The target is an ArsR family transcriptional regulator.

Target sequence: METFPTPTGDEVLQMLAALGNPHRMRIVAALSEGRNYVSRLAREIGMSRPLLHMHLQRLEAAGLVTGTLELSEGGKAMKYFEVTPFVLHLTPETVADAARTLTDQDESKNETASTTKGAK

Starting nanobody, numbered sequentially rather than by an antibody scheme: EVQLVESGGGQVETGGSLRLSCQASGSSIGLIDFAWFRQRPGKEREFVATINSILNTTTYGSSVKGRFTISRDNAKSTVYLQMNSLKPEDTAVYYCYAMTYFGSSWGQGTQVTVSS

Backbone model:
Amino acid sequence: METFPTPTGDEVLQMLAALGNPHRMRIVAALSEGRNYVSRLAREIGMSRPLLHMHLQRLEAAGLVTGTLELSEGGKAMKYFEVTPFVLHLTPETVADAARTLTDQDESKNETASTTKGAK
Amino acid sequence: EVQLVESGGGQVETGGSLRLSCQASGSSIGLIDFAWFRQRPGKEREFVATINSILNTTTYGSSVKGRFTISRDNAKSTVYLQMNSLKPEDTAVYYCYAMTYFGSSWGQGTQVTVSS
């Protein structure tokens, strides 16, 4: 049996934000069948490479996928992704426990917070 | 396009250290990764290390993990490879590489020779 550390509230939020998108859920599902390189994955999902890279960056920042560079036998560099194993156990109790470790820092902040002196 | 110029190669004794530099110039639009590859005598080119341009997450080839470190200085548009605890089997031409949405760029390579 694999054991996974209990995520902090901020980590739970990050994972949920990354997974809260139909495209990113389908990307994870596709990669769960096996690792894949970006140009092939983009064709299979019907997504442009820049858009797929942006979604993969969001998933990677949340620790849900891992990207690596490899050379094919023809010498072409290819970017592969695979799922990083994860478990998220959600109940009212685990959410309440996670909430106690939330920081009050809002990453979307900054704009309004910087307008007033001392308050920002 | 990105243009890459390596420097810092040379000869060093077993157990020594070297730091390779890769100066990047040109457009960084769509930049995904910087990486180092190497080609040992008589072998195919192989992956050494990569750094993601946005997240700065790093990945290493198994033969260099724990000994080599990739890093970057955005202000100087430079990528580094710190090579410690060098072994004769690290003797190779080292290539800087950049991947963008639009294509790939390779440096010219720099020779590293580790003497016993």
């Amino acid at each position: 049996m694999e054991t996974f550390p209990t995520p902090t509230g901020d980590e739970v939020l990050q994972m949920l934000a990354a997974l809260g998108n139909p495209h990113r859920m389908r990307i994870v599902a596709a990669l769960s069948e096996g690792r894949n390189y970006v140009s092939r994955l983009a064709r299979e999902i019907g997504m442009s490479r820049p858009l797929l890279h942006m979604h993969l960056q969001r998933l990677e920042a949340a620790g849900l996928v891992t990207g690596t560079l490899e050379l094919s036998e023809g010498g072409k560099a290819m970017k592969y992704f695979e799922v990083t194993p994860f478990v998220l156990h959600l109940t009212p109790e685990t959410v309440a426990d996670a909430a106690r470790t939330l920081t009050d820092q809002d990453e979307s902040k900054n704009e309004t917070a910087s307008t007033t002196k001392g308050a920002k | 396009e990105v243009q890459l110029v390596e420097s810092g190669g040379g000869q060093v004794e077993t157990g020594g250290s070297l730091r390779l530099s890769c100066q990047a110039s040109g457009s960084s639009i769509g930049l995904i990764d910087f990486a180092w590859f190497r080609q040992r005598p008589g072998k195919e080119r192989e992956f050494v290390a990569t750094i993601n341009s946005i997240l700065n997450t790093t990945t290493y080839g198994s033969s260099v993990k724990g000994r080599f470190t990739i890093s970057r200085d955005n202000a100087k548009s430079t990528v580094y490879l710190q090579m410690n605890s060098l072994k004769p089997e690290d003797t190779a031409v080292y290539y800087c590489y950049a991947m963008t949405y639009f294509g790939s760029s390779w440096g010219q390579g720099t020779q590293v020779t580790v003497s016993s």

Every structure and binding effect described here is computed, and none has been measured.

## Arginine in CDR2

What happens when the binder takes N52R in CDR2 and Y97F in CDR3? The starting design has no reliable placement on the target, so neither original residue has known contacts.

The variant ranks worse than the start, which remains the running best. It gains a long, positive side chain and loses a hydroxyl, but it cannot be placed reliably either, leaving the cause open.

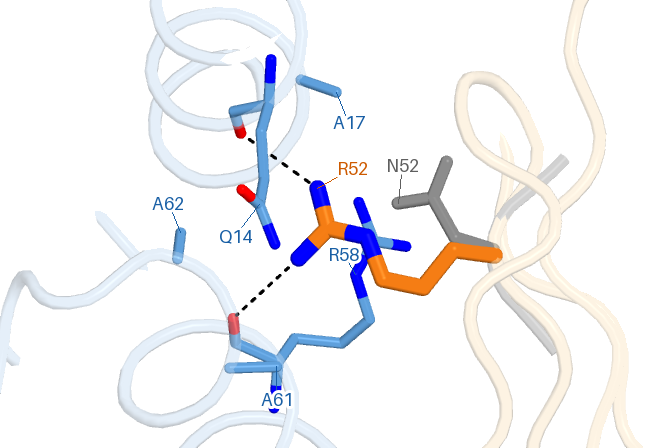
N52R near target Q14, A17, R58, A61 and A62, with the old binder overlaid on the new pose (old side chain gray, new orange, target residues blue). Dashes in these pictures mark polar contacts in a single prediction; some don't hold up in repeat predictions, and the text doesn't count them.

## Shifting CDR1's charge

Does a more positive CDR1 help? I32K adds a charge and D33N removes an acid, while L55A shortens a CDR2 side chain, all at sites without established partners.

Together they are predicted to impair binding and are dropped. No dependable complex emerges to distinguish the effect of charge from that of lost hydrophobic surface.

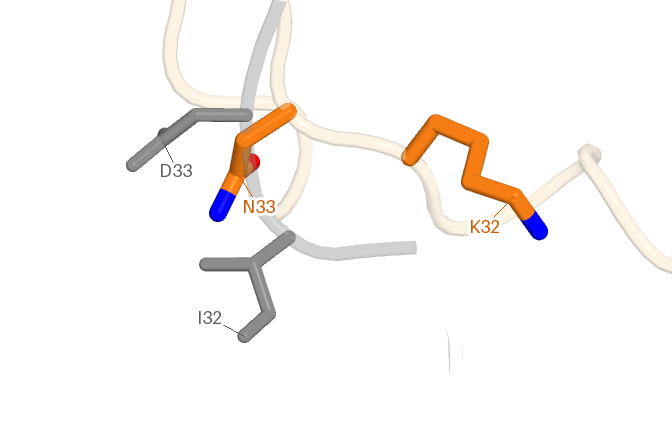
D33N and I32K, with the old binder overlaid on the new pose and no target residue close enough to draw.

## Methionine and lysine

How do the flexible side chains of T50M in CDR2 and Y101K in CDR3 fare? They replace a small polar residue and an aromatic ring whose contacts are unknown.

The result is a predicted loss against the start. Removing the ring may cost a useful surface, though the binding geometry stays uncertain and the methionine could also be responsible.

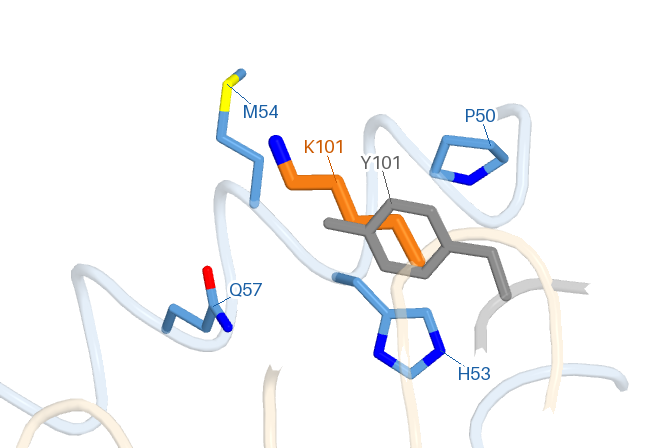
Y101K beside target P50, H53, M54 and Q57.

## A change in each loop

What about A35G in CDR1, L55F in CDR2 and Y101D in CDR3? None of the outgoing residues has a defined target partner.

Predicted affinity decreases, so the start stays. Glycine can loosen a backbone, phenylalanine adds bulk and aspartate puts charge where a ring was, but the modelled complex is too doubtful to say which matters.

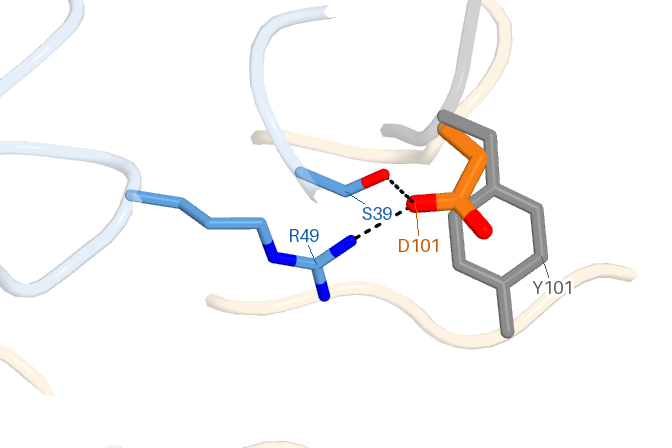
Y101D near target S39 and R49, with the old binder overlaid on the new pose.

## Rings at 33 and 55

Can D33Y in CDR1 and L55F in CDR2 give the binder a foothold? Aromatic rings are common in antibody interfaces, and here they replace residues with unresolved contacts.

This pair ranks worse than the running best and is set aside. The extra aromatic surface does not yield a convincing fit to the target.

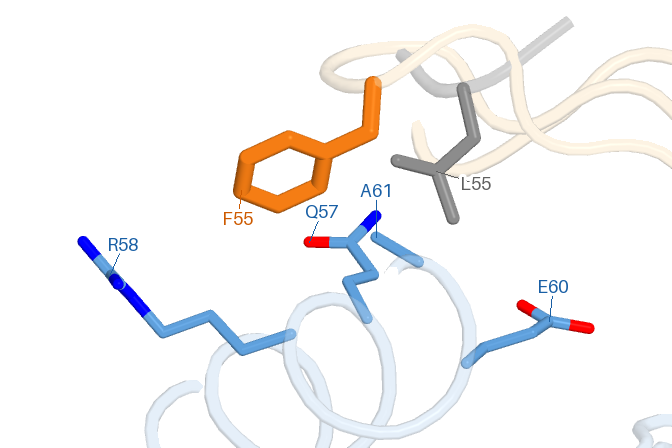
L55F beside target Q57, R58, E60 and A61.

## Tyrosine with glycine

Does D33Y behave differently alongside A35G? Both mutations lie in CDR1, where the original aspartate and alanine have no assignable partners.

The combination is predicted to diminish binding, and the start is retained. Each mutation has now appeared with different companions, but never alone, and no trustworthy contacts explain the result.

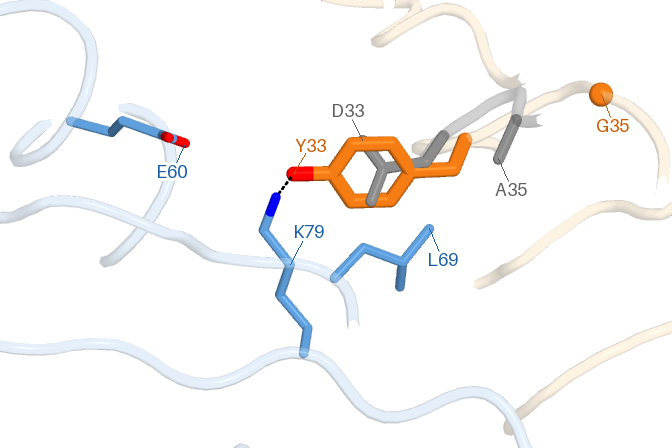
D33Y and A35G with target E60, L69 and K79.

## An acid and a plain ring

What follows from L55D in CDR2 and Y101F in CDR3? One makes a hydrophobic site acidic and the other removes a hydroxyl, with the original contacts undetermined.

The variant ranks worse and is discarded. Its placement remains unclear, so it shows only that keeping a ring at binder position 101 is not enough in this combination.

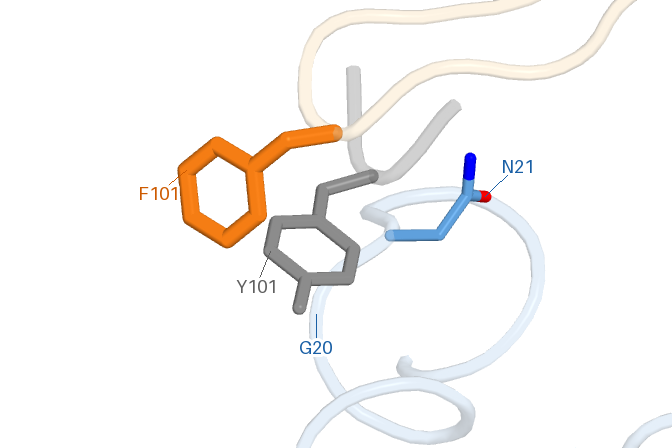
Y101F near target G20 and N21, with the old binder overlaid on the new pose.

## Smaller side chains

Would trimming help, through I29S in CDR1 and M99V in CDR3? Both original residues are hydrophobic, with no known target neighbours.

A predicted loss leaves the start as the running best. Serine is small and polar, and valine branches close to the backbone, but without a credible complex neither property can be blamed.

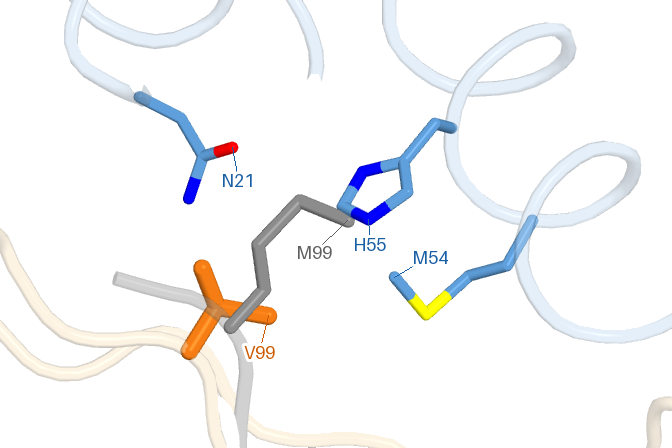
M99V near target N21, M54 and H55, with the old binder overlaid on the new pose.

## A more hydrophobic CDR1

How does CDR1 respond to D33L and A35F? Leucine replaces an acid and phenylalanine replaces a small alanine, neither with established contacts.

These mutations are predicted to impair binding and are not kept. Lost charge or crowding could contribute, though the binder's position is too uncertain to tell.

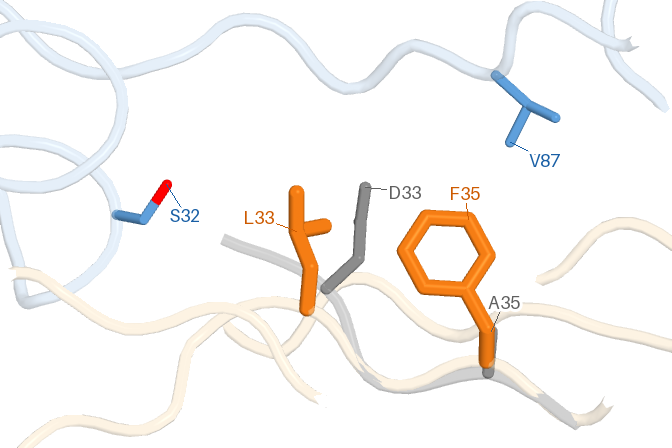
D33L and A35F near target S32 and V87, with the old binder overlaid on the new pose.

## Reshaping 54 and 99

What if hydrophobic residues change shape, with I54F in CDR2 and M99L in CDR3? Neither the isoleucine nor the methionine has identifiable target partners.

This variant ranks better and becomes the running best. The binder now has a credible placement, with its F54 against target Q57 in a helix and its L99 against target K79 in a strand. Glutamine and lysine both have hydrocarbon stretches below their polar tips, which may suit a flat ring and a compact leucine. The mutations arrive together, so neither earns the credit alone.

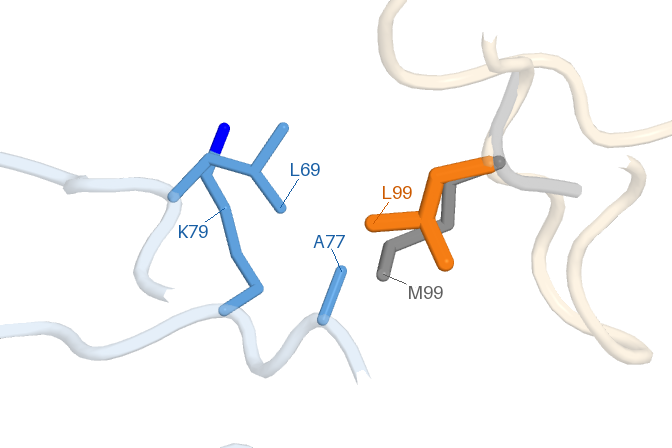
M99L with target L69, A77 and K79.

## Polarity at 32 and 97

Is there anything to gain from I32N in CDR1 and Y97F in CDR3? In the running best, binder I32 rests on target H53, and binder Y97 lies against target L69 and A77.

Predicted affinity decreases sharply, and the variant is dropped. The binder no longer settles into a reliable position. Polar asparagine may be a poor substitute for isoleucine against the histidine ring, but Y97F, also present in an earlier predicted loss, could contribute.

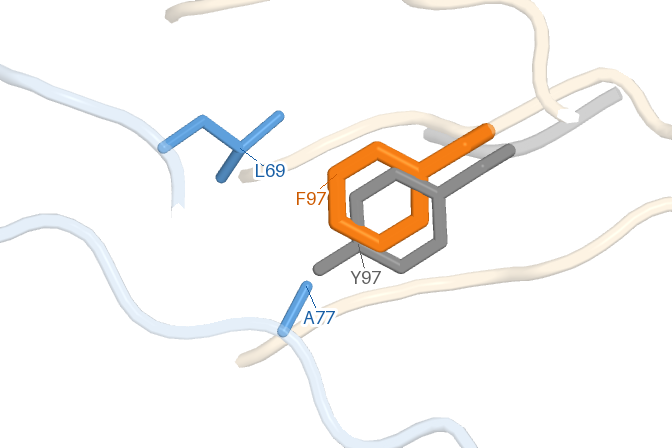
Y97F beside target L69 and A77.

## Valine and glutamine

What do I32V and F34Q do in CDR1? Binder I32 contacts target H53, while binder F34 has no consistent contact with the target.

The pair is predicted to improve binding and joins the running best. Binder V32 still meets target H53, suggesting that a smaller hydrophobic group suffices there. Binder Q34 finds no lasting partner, so the contacts do not explain the gain, though an effect on loop shape is possible.

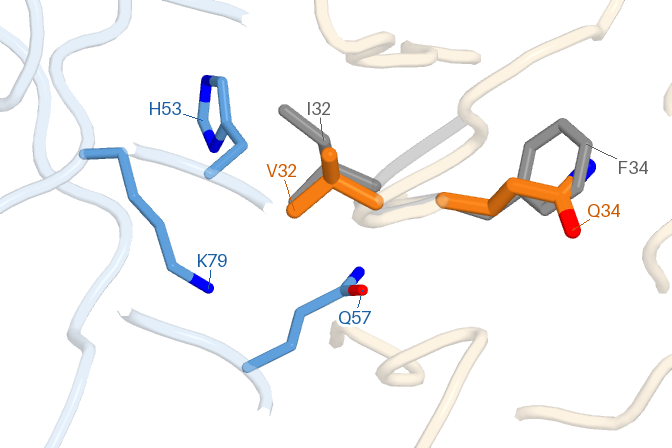
I32V and F34Q with target H53, Q57 and K79.

## Bulk in CDR1

Does enlarging CDR1 side chains with S28T and L31W matter? Binder S28 makes no persistent target contact, and binder L31 only grazes target Q57.

The ranking is essentially unchanged, so neither mutation is carried forward. Binder W31 makes a backbone hydrogen bond to target Q57, a reminder that an added interaction need not bring a net predicted gain.

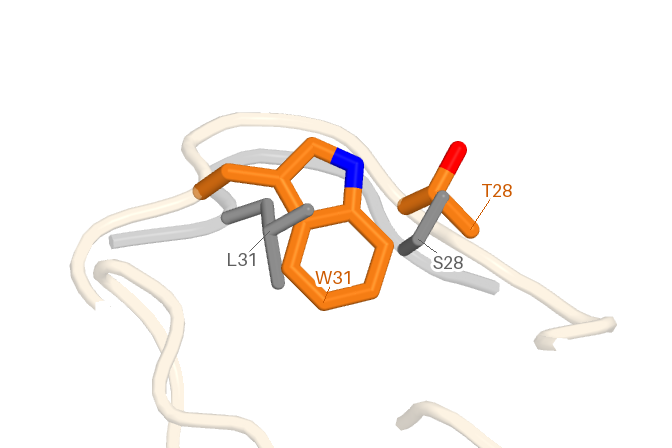
L31W and S28T, with no target residue close enough to draw.

## Aliphatic replacements

Can CDR3 trade its neighbouring rings through Y101I and F102L, with L55M in CDR2? Binder Y101 lies across target P50, H53, M54 and Q57 and hydrogen-bonds to that glutamine. Binder F102 meets target P50, and binder L55 meets target E60 and A61.

The answer is a large predicted loss, and the running best stands. No dependable binding geometry survives. Isoleucine offers neither tyrosine's broad face nor its hydroxyl, which makes Y101I a plausible cause, although the other mutations cannot be cleared.

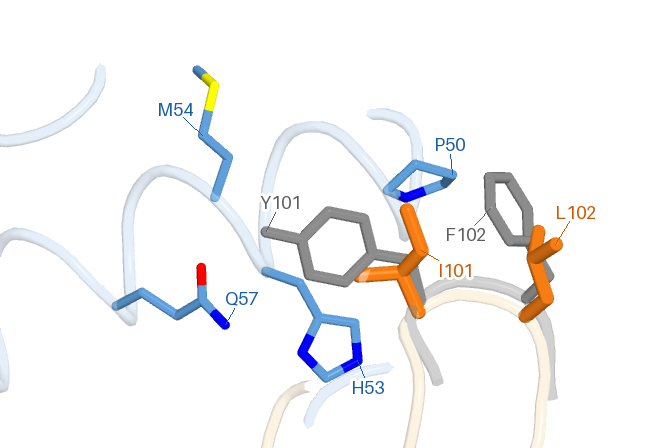
Y101I and F102L beside target P50, H53, M54 and Q57.

## Along the helical face

How are V32L in CDR1 and F54Y and L55N in CDR2 received? Binder V32 touches target H53, binder F54 now spans target Q57 and A61, and binder L55 leans on target E60 and A61.

The variant ranks far worse and is set aside, its placement now uncertain. The CDR2 mutations would bring polar groups toward the methyl of target A61, which may prefer nonpolar cover. Leucine's different branching might also fit poorly at binder position 32.

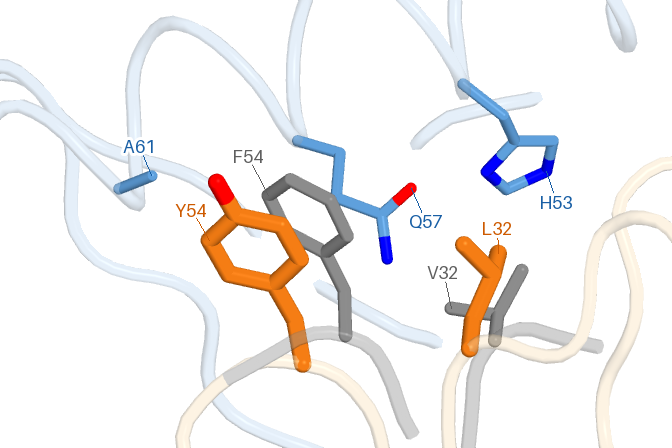
V32L and F54Y with target H53, Q57 and A61.

## Tyrosines and a glutamate

What comes of L55Y in CDR2 with Y97E and L99Y in CDR3? The outgoing residues contact, respectively, target E60 and A61, target L69 and A77, and target K79.

The set is predicted to diminish binding greatly and is rejected. New contacts cannot be assigned with confidence. Glutamate would put a charge against a nonpolar patch, which is probably costly, and the tyrosines may be too large for spaces that accept leucine.

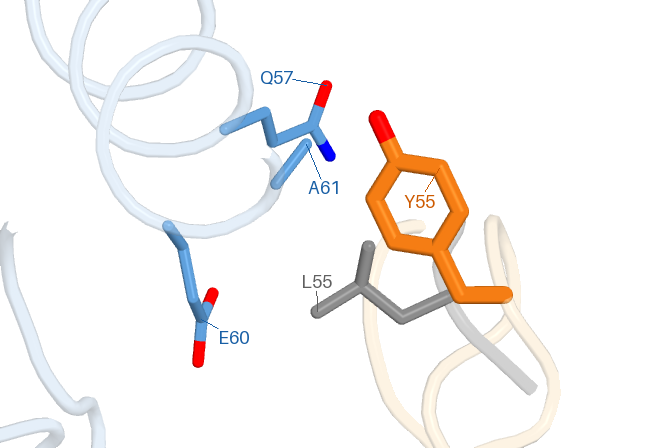
L55Y near target Q57, E60 and A61, with the variant overlaid on the earlier design's pose.

## Hydroxyls and an aspartate

Is there room for more polarity, with I29S in CDR1 and F102Y and S104D in CDR3? Binder F102 sits against target P50, while binder I29 and S104 lack regular target contacts.

Predicted affinity increases, making this the running best. Binder Y102 keeps the contact with target P50, consistent with the tendency of aromatic rings to stack on proline. Binder D104 just brushes target A77, and binder S29 has no stable partner. These small contact changes do not identify the source of the gain. I29S also appeared in an earlier predicted loss, so its own effect is unknown.

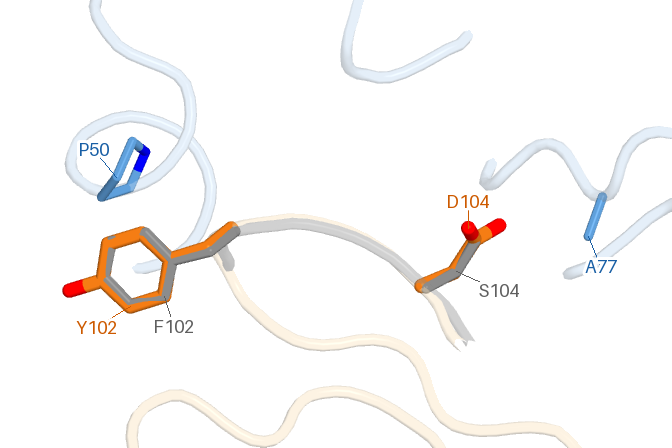
F102Y and S104D beside target P50 and A77.

## Serine and lysine

Where do A35S in CDR1 and Y102K in CDR3 lead? Binder A35 makes only glancing contact with target L69, while binder Y102 rests on target P50.

This variant ranks far worse and is not kept. The binder can no longer be positioned reliably. A flexible, charged lysine probably cannot replace the flat surface that phenylalanine or tyrosine offers proline, though a serine hydroxyl near target L69 may also hurt.

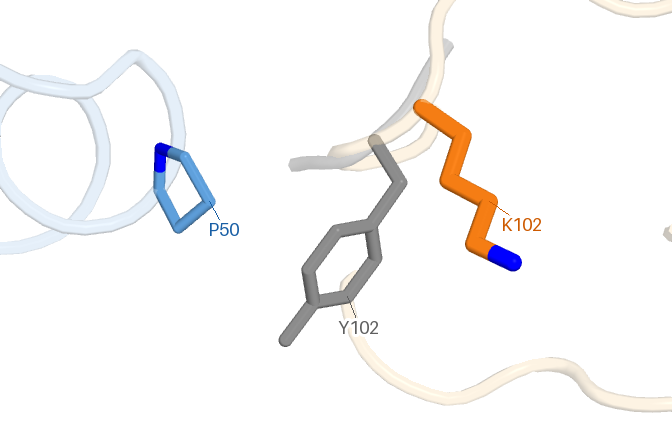
Y102K near target P50, with the variant overlaid on the earlier design's pose.

## What the target favors

The best design overall carries I29S, I32V, F34Q, I54F, M99L, F102Y and S104D. It ranks far better than the start, and its interface is predicted with moderate confidence.

Final sequence: EVQLVESGGGQVETGGSLRLSCQASGSSSGLVDQAWFRQRPGKEREFVATINSFLNTTTYGSSVKGRFTISRDNAKSTVYLQMNSLKPEDTAVYYCYALTYYGDSWGQGTQVTVSS

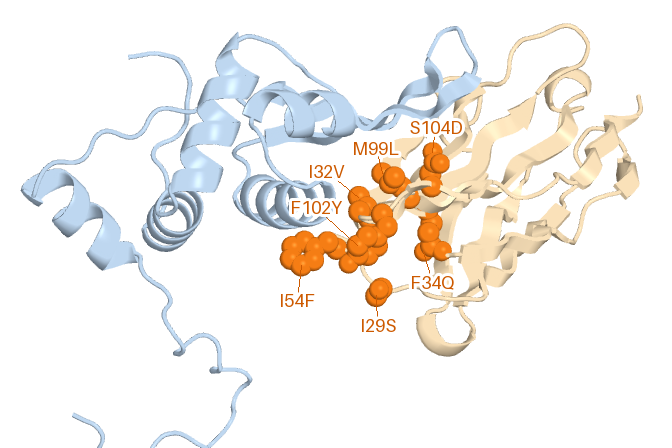
The final complex, with the target pale blue, the binder pale orange and side chains that differ from the start as orange spheres.

On the target's helical face, the predictions favor aromatic and compact hydrophobic side chains. Binder Y101 spans target P50, H53, M54 and Q57 and hydrogen-bonds to the last, while a ring at binder position 102 covers target P50. Valine at binder position 32 suits target H53, and binder F54 and L55 together cover target Q57, E60 and A61. Binder N52 adds a hydrogen bond to target E60.

On the strands, the favored design sets binder Y97 against target L69 and A77. Target K79 receives both nonpolar contact from binder L99 and a salt bridge from binder D33. The binder's framework residues F37, R45 and W106, never varied here, gather around target L71, with F37 also reaching target L69.

The predictions argue against removing the rings at binder positions 97, 101 and 102, making 32 or 55 polar, or giving up D33 or N52. Each warning comes from mutations made in combination. The predicted gains keep hydrophobic or aromatic side chains at the main packing sites and place small or charged polar residues where target contact is slight or absent.